Target, mannose-6-phosphate isomerase: MKNDNFRTALWTGKFLQLTLMSIEDEIGVEMHPNLDQFIRLEQGEGIIMMGDSRDNLNFRRKVRDAYAIIIPAGIWHNLINTGREPIKLYSIYAPPQHPWGTVHETREDAEENH

Starting antibody Fv: VH: EVQLVESGGGLVQPGGSLRLSCAASGFKFSNYGIHWVRQAPGKGLEWVAGIQIFSGKTYYADSVKGRFTISADTSKNTAYLQMNSLRAEDTAVYYCARNKYTTSSGLEYWGQGTLVTVSS VL: DIQMTQSPSSLSASVGDRVTITCRASQDINFALAWYQQKPGKAPKLLISWADILQSGVPSRFSGSGSGTDFTLTISSLQPEDFATYYCQQFFNYPYTFGQGTKVEIK

Here is the predicted structure of the unmutated complex.
Amino acid sequence: MKNDNFRTALWTGKFLQLTLMSIEDEIGVEMHPNLDQFIRLEQGEGIIMMGDSRDNLNFRRKVRDAYAIIIPAGIWHNLINTGREPIKLYSIYAPPQHPWGTVHETREDAEENH
Amino acid sequence: EVQLVESGGGLVQPGGSLRLSCAASGFKFSNYGIHWVRQAPGKGLEWVAGIQIFSGKTYYADSVKGRFTISADTSKNTAYLQMNSLRAEDTAVYYCARNKYTTSSGLEYWGQGTLVTVSS
Amino acid sequence: DIQMTQSPSSLSASVGDRVTITCRASQDINFALAWYQQKPGKAPKLLISWADILQSGVPSRFSGSGSGTDFTLTISSLQPEDFATYYCQQFFNYPYTFGQGTKVEIK
């Protein structure tokens, strides 16, 4: 996958959005109340954290390339990079989360733009 | 470039009060947890208090609960530890530290520490 | 609250020795465990996070293992700069808690 941006919205349909991500340190803690999210790791290794509140992410699992993660709507989560290379992944939001054509070059850019 | 700088330590009498400050720079302050960890002379590390700045939730060790209050001022990128009803056993170097990530994790970034001495 | 118990409290070793320090949690903490090194007058330095993930810039002679309640820090060949005090710390639940420390001294 040719993506070095933190997030690139590659395809946005009516019901699904495909994004590519490159994670140097972490996605950052977040929650999506009205969508489910699928993540497939293509490169790297990390830890997925999930829970019922921002400061109570008690579900913690090691993940690596070829792993898939399902994040139900309303679940707080973060993906942490524990390897020496960026995590490369694709994510599917159902329904779409980000504006059509979104590009965030860095995690800081994504935090500024929400 | 992440920096944490403690200040406000000093000598105080038992029963007195003191406020420590932790000035932060080099990161988005509201996204992280800030913690106070203390070390009495010749003793081990003791976690004292933590704040998850985004939510404002605070947590305390049993040894300080009810006497110490952790807080943060996001406009100044500064966390505080208000220490009341100080006792001799509170004598320690107080470090502030930040989680490595925006969620629960090891403490990668530490300040230089500030000494608090509680003595008559 | 989760109690962390380190063993031994201190040890004497020579340069080149293999050193093993253990840490036991009073309940299952999964792999939410960190190891720190501290030298006199300095802040602690994070060596290992998530039980076995070596931090950037930390020499490969350091390794961590374990999950659940039993954890180990190993120094495969002790160097002069490794004489220090080592702490384990759980970050599974608040309050965070440290082990009491293990002082590694020159023999």

The site spans target strands bearing I47, M49, R60, K62, N78 and I80, loops bearing E26, R54 and D55, and helical R107 and E111. VH CDR3 lies against target E26, M49 and I80, VH CDR2 meets target R54 and D55, and VL covers target I47 and R60 to K62. Antibody residues are marked VH or VL and numbered sequentially along each chain. All structures and binding outcomes here are computed, not measured.

## Variant 1

Is the combination of VH K28->Y, F54->D and Y101->W with VL D52->Y a gain or a loss for binding?

Result: A large predicted loss. The edits replace VH F54 against target R54, VH Y101 against target D25, E26 and I80, and the salt bridge from VL D52 to target K62. No reliable pose emerges, and no single edit can be blamed.

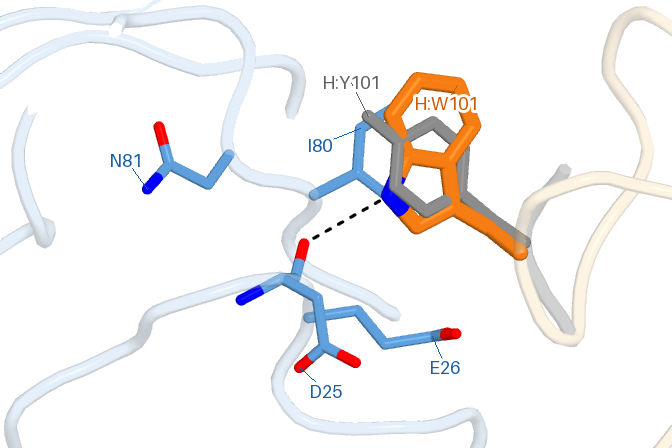
VH Y101->W beside target D25, E26, I80 and N81, with the old side chain gray, the new orange and target residues blue. Each close-up shows one of several predicted models, with close polar atoms joined by dashes; some don't hold up in repeat predictions, and the text doesn't count them.

## Variant 2

In which direction does VH K57->T shift affinity?

Result: Neither; predicted affinity is about unchanged, and the start remains the running best. Threonine trades the salt bridge to target D55 for a hydrogen bond and still rests against it, suggesting that the positive charge is dispensable.

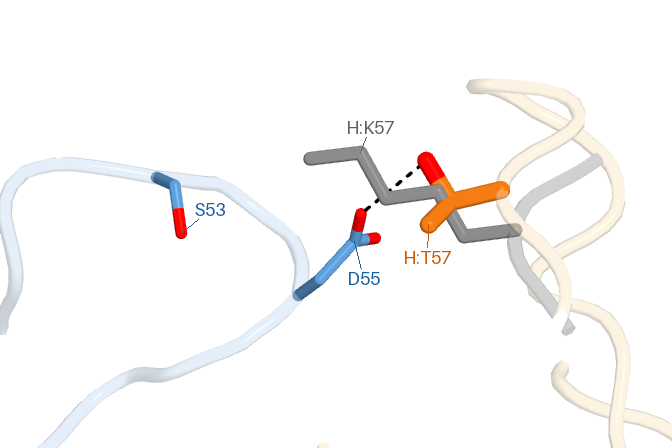
VH K57->T beside target S53 and D55.

## Variant 3

If we make VL F92->Y, do we lose affinity?

Result: No, predicted affinity holds, though the edit is not adopted. Tyrosine keeps the backbone hydrogen bond to target R60 and adds packing there. Hydrogen bonds from VH Y101 to target N81 and VH T102 to target N78 disappear, perhaps offsetting that addition.

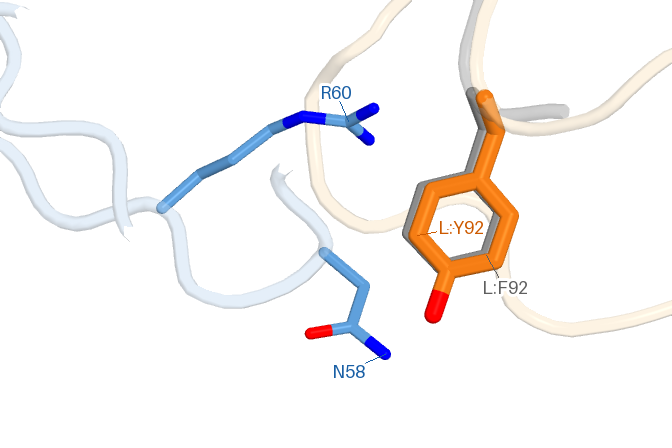
VL F92->Y beside target N58 and R60.

## Variant 4

Is the VH T103->S variant going to bind worse?

Result: No, it is predicted to bind better and becomes the running best. Serine keeps the hydrogen bond to target N78 and contact with M49, but leaves target V29 and L57. VL W50 gains contact with target R60, while VH T102 loses its bond to target N78. Shedding a methyl may let the interface settle, though the contacts do not clearly explain the gain.

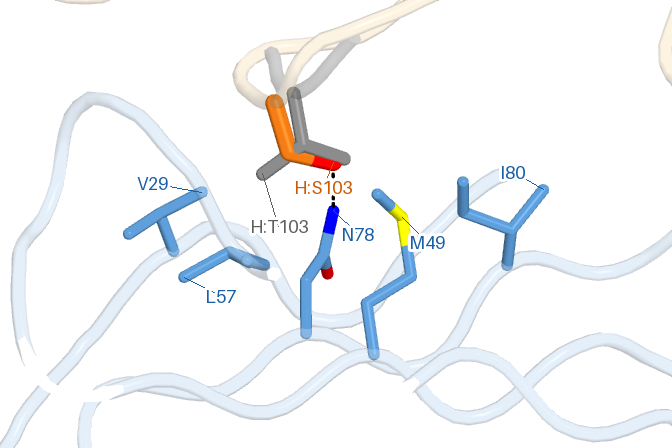
VH T103->S among target V29, M49, L57, N78 and I80.

## Variant 5

Would you call VH Y32->A and S55->D with VL D52->G and F91->R a gain or a loss?

Result: A large computed loss, with no dependable pose. Glycine removes the salt bridge to target K62. Like charges may also repel, since the new VH aspartate would sit near target D55 and the new VL arginine near target R60.

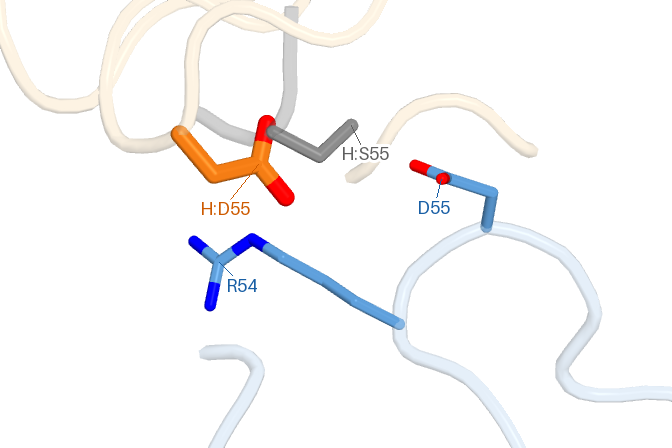
VH S55->D beside target R54 and D55.

## Variant 6

Which way does affinity move with VH Y32->F and Y101->L plus VL D52->K and F92->Y?

Result: Sharply downward, by prediction. The pose is uncertain, but the new lysine would face target K62, replacing attraction with repulsion. Leucine also lacks the flat ring that VH Y101 lays against target E26 and I80. Either could contribute.

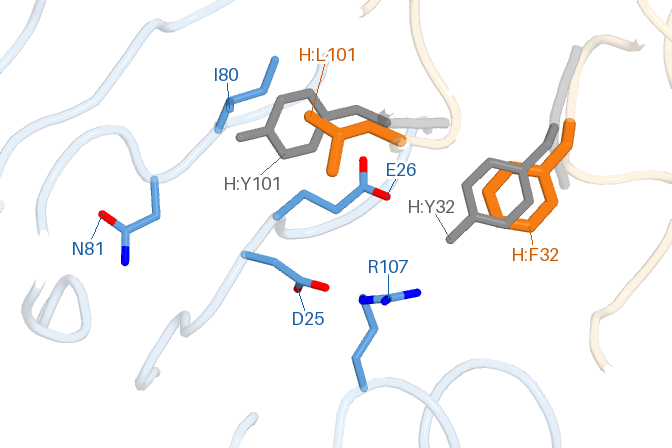
VH Y101->L and Y32->F near target E26, I80 and R107.

## Variant 7

Does VH F54->Y cost us affinity?

Result: No, modelled affinity is about the same, and the running best stands. Both rings lie against target R54, as aromatic faces often do with arginine, and the hydroxyl adds no new contact.

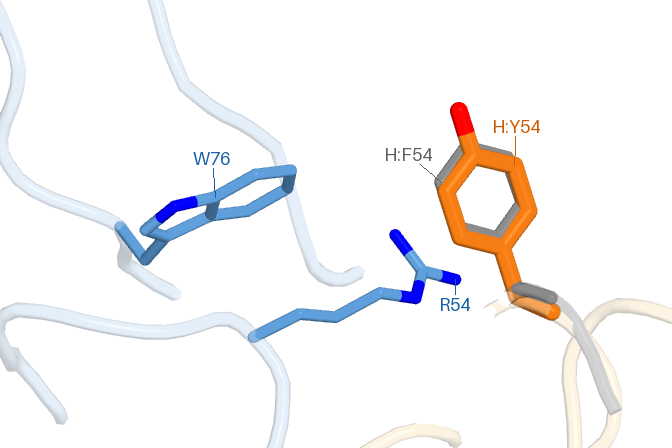
VH F54->Y beside target R54 and W76.

## Variant 8

Will a variant with VH Y101->R and S103->A plus VL A32->V and I53->R bind worse?

Result: Yes, it is predicted to bind far worse. Alanine cannot supply serine's hydrogen bond to target N78, and arginines replace side chains resting on target I80 and T82. Without a trustworthy pose, these remain only possible causes.

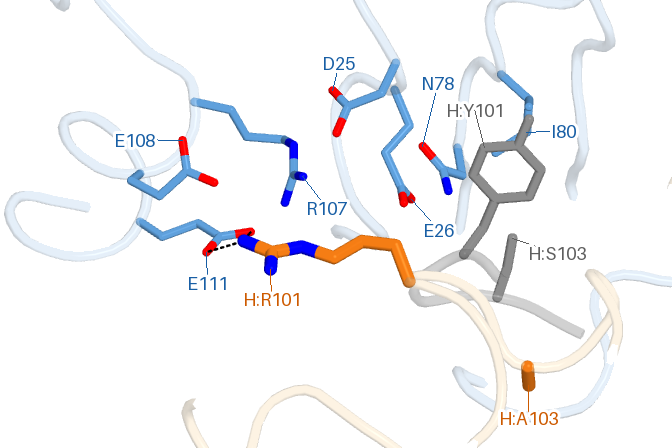
VH Y101->R and S103->A near target D25, E26, N78 and I80.

## Variant 9

In your view, are VH Q52->H, F54->Y and G106->A with VL F92->Y a gain or a loss?

Result: A large predicted gain, and all four edits carry forward. Histidine adds a hydrogen bond to target D55, where glutamine only packed. Meanwhile, target D55 loses its salt bridge with VH K57 and hydrogen bond with VH Y59, and VL W50 leaves target R60.

Each tyrosine edit is neutral alone, which points toward the histidine, the alanine or the combination. VH A106 makes no lasting target contact but might stiffen CDR3.

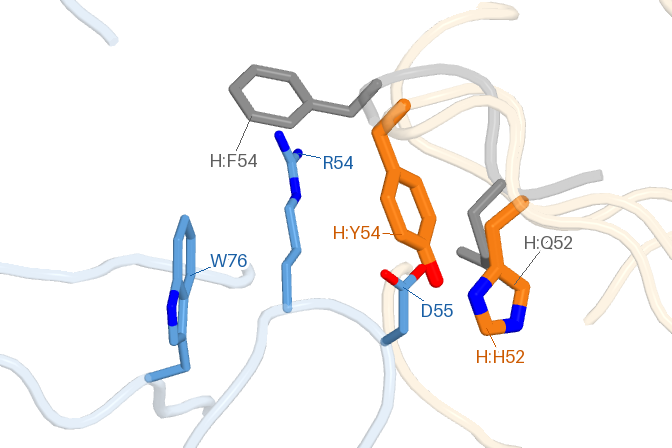
VH F54->Y and Q52->H beside target R54, D55 and W76.

## Variant 10

Where do VH K28->R, Y54->A, Y101->H and S103->R take affinity?

Result: Far downward in the prediction, with no convincing pose. Alanine removes the ring on target R54, and histidine offers less surface to target E26 and I80. Arginine may also be too bulky for serine's place beside target M49 and N78.

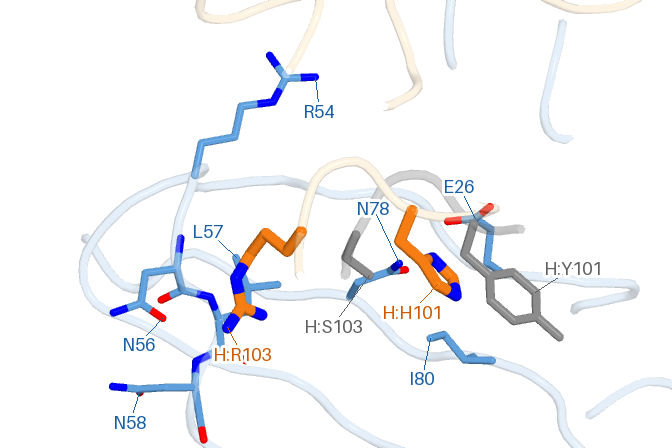
VH Y101->H and S103->R, laid onto the earlier design's pose, near target E26, L57, N78 and I80.

## Variant 11

If we make VH S104->D and E108->A with VL A32->V and I53->V, do we lose affinity?

Result: No, predicted affinity rises, making this the running best. VL V32 reaches target R60, where alanine had no stable contact, and VL V53 keeps the contact with target T82. VH D104 only grazes target M49 and D55, and VH A108 has no regular partner. The added packing is a plausible cause, but is not tested alone, and the same valine does not rescue variant 8.

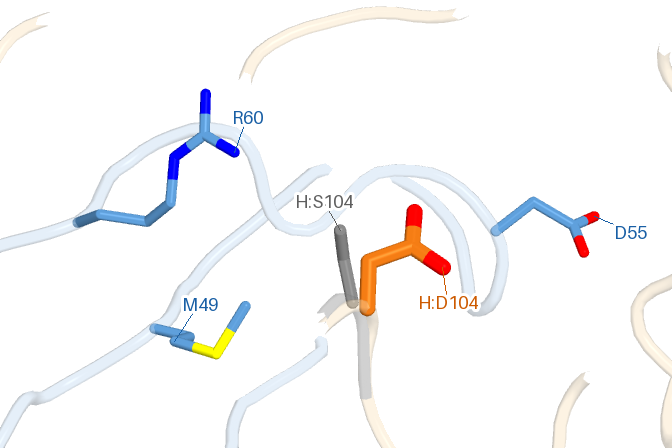
VH S104->D near target M49, D55 and R60.

## Variant 12

Is binding going to worsen with VH Y54->H and Y101->H plus VL F31->S and Y92->F?

Result: Yes, computed binding is much worse, and the pose is unresolved. Serine is probably too small to replace VL F31, which spreads across target I47, R60, R61 and K62. The histidines also shrink the rings on target R54 and I80.

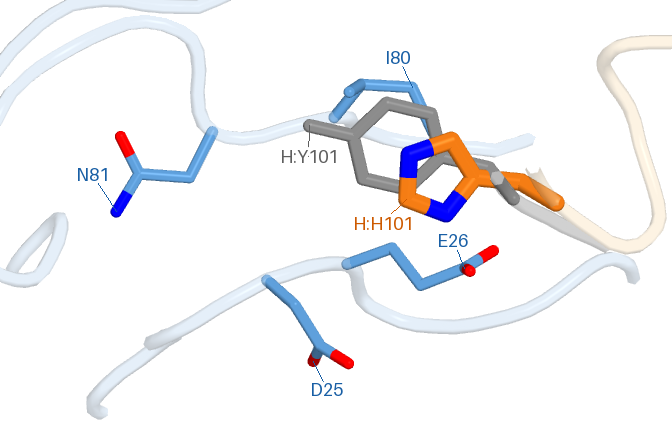
VH Y101->H beside target D25, E26, I80 and N81.

## Variant 13

Is VL D52->E a gain or a loss?

Result: Seemingly a wash in predicted binding, so aspartate stays. Glutamate preserves the salt bridge to target K62, suggesting that either length of acid serves.

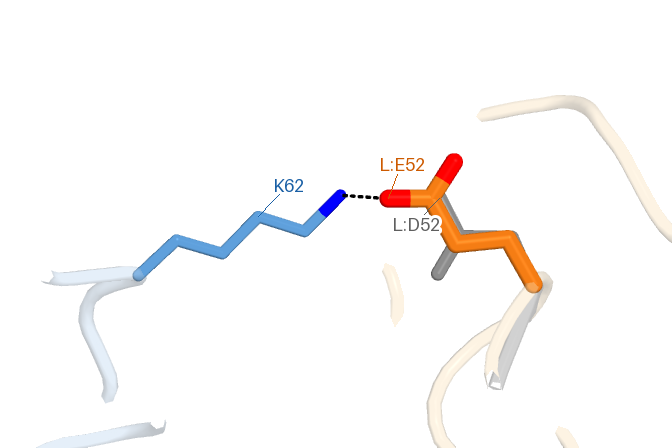
VL D52->E beside target K62.

## Variant 14

How does affinity shift with VH Y32->V and Y54->L plus VL F31->L and F91->I?

Result: It is expected to drop steeply. Four aromatic side chains become aliphatic, and no credible pose remains. VH Y32 and VL F91 only brush the target, so the rings on target R54 and across I47 and R60 to K62 are likelier losses, although internal antibody packing could suffer too.

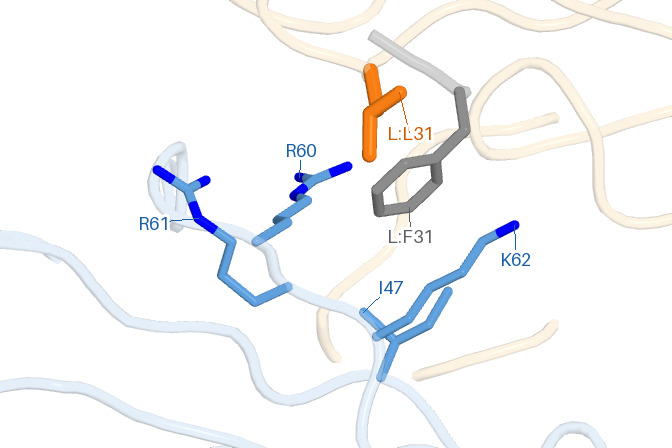
VL F31->L beside target I47, R60, R61 and K62.

## Variant 15

Do we lose affinity by making VH H52->L with VL W50->Y, F91->Y and Y92->F?

Result: Yes, predicted affinity falls. Leucine touches target D55 but cannot hydrogen-bond to it. VL Y50 reaches only target I47, whereas tryptophan also covers M49 and I80, and VL F92 keeps its backbone bond to target R60 without the packing. The salt bridge from VH K57 to target D55 returns but apparently does not compensate.

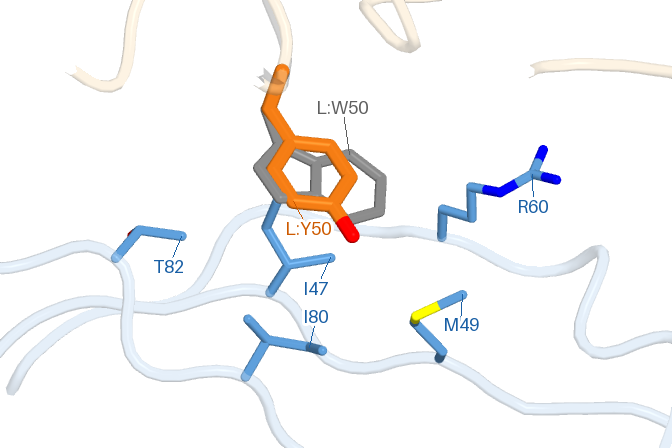
VL W50->Y among target I47, M49, R60, I80 and T82.

## Variant 16

Is the VH N31->Y variant going to bind worse?

Result: No, about equally by prediction, and the edit is not kept. A backbone hydrogen bond to target R54 gives way to packing against target E111, apparently an even exchange.

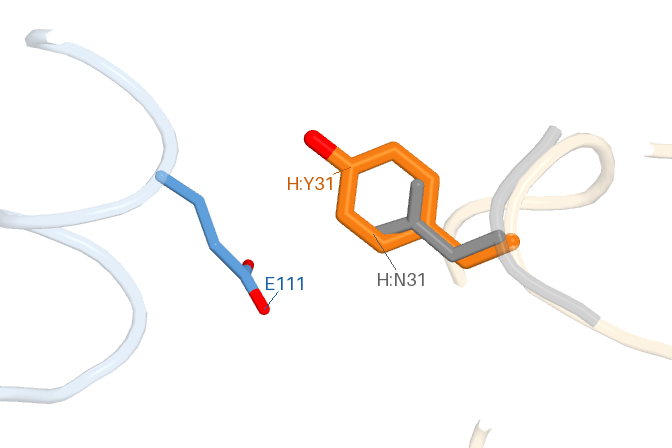
VH N31->Y beside target E111.

## What the predictions favor

The overall best is variant 11, predicted to bind far better than the start: VH: EVQLVESGGGLVQPGGSLRLSCAASGFKFSNYGIHWVRQAPGKGLEWVAGIHIYSGKTYYADSVKGRFTISADTSKNTAYLQMNSLRAEDTAVYYCARNKYTSDSALAYWGQGTLVTVSS VL: DIQMTQSPSSLSASVGDRVTITCRASQDINFVLAWYQQKPGKAPKLLISWADVLQSGVPSRFSGSGSGTDFTLTISSLQPEDFATYYCQQFYNYPYTFGQGTKVEIK

It carries VH Q52->H, F54->Y, T103->S, S104->D, G106->A and E108->A, with VL A32->V, I53->V and F92->Y.

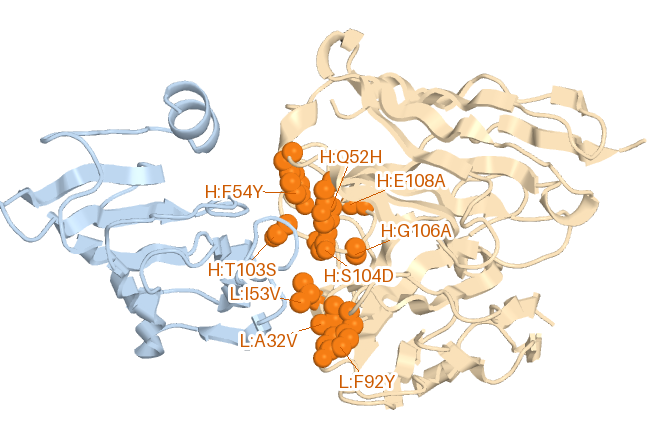
The final complex, with the target pale blue, the binder pale orange and side chains that differ from the start as orange spheres.

The predictions favor broad aromatic coverage: VL F31 across target I47 and R60 to K62, VL W50 over target I47, M49 and I80, and VH Y101 against target E26 and I80. Phenylalanine or tyrosine serves at VH 54, facing target R54, and at VL 92, facing target R60. Valine at VL 32 adds packing on that same R60.

Around these rings they favor serine at VH 103 for target N78, a hydrogen-bonding histidine at VH 52 for target D55, and either acid at VL 52 for target K62. VH T102 bonds to target E26, though no alternative is tried.

They disfavor shrinking or replacing the main rings, removing the acid opposite target K62, crowding VH 103, and placing like charges beside target D55 or R60. These cautions all come from combined edits, so each position's share remains an inference.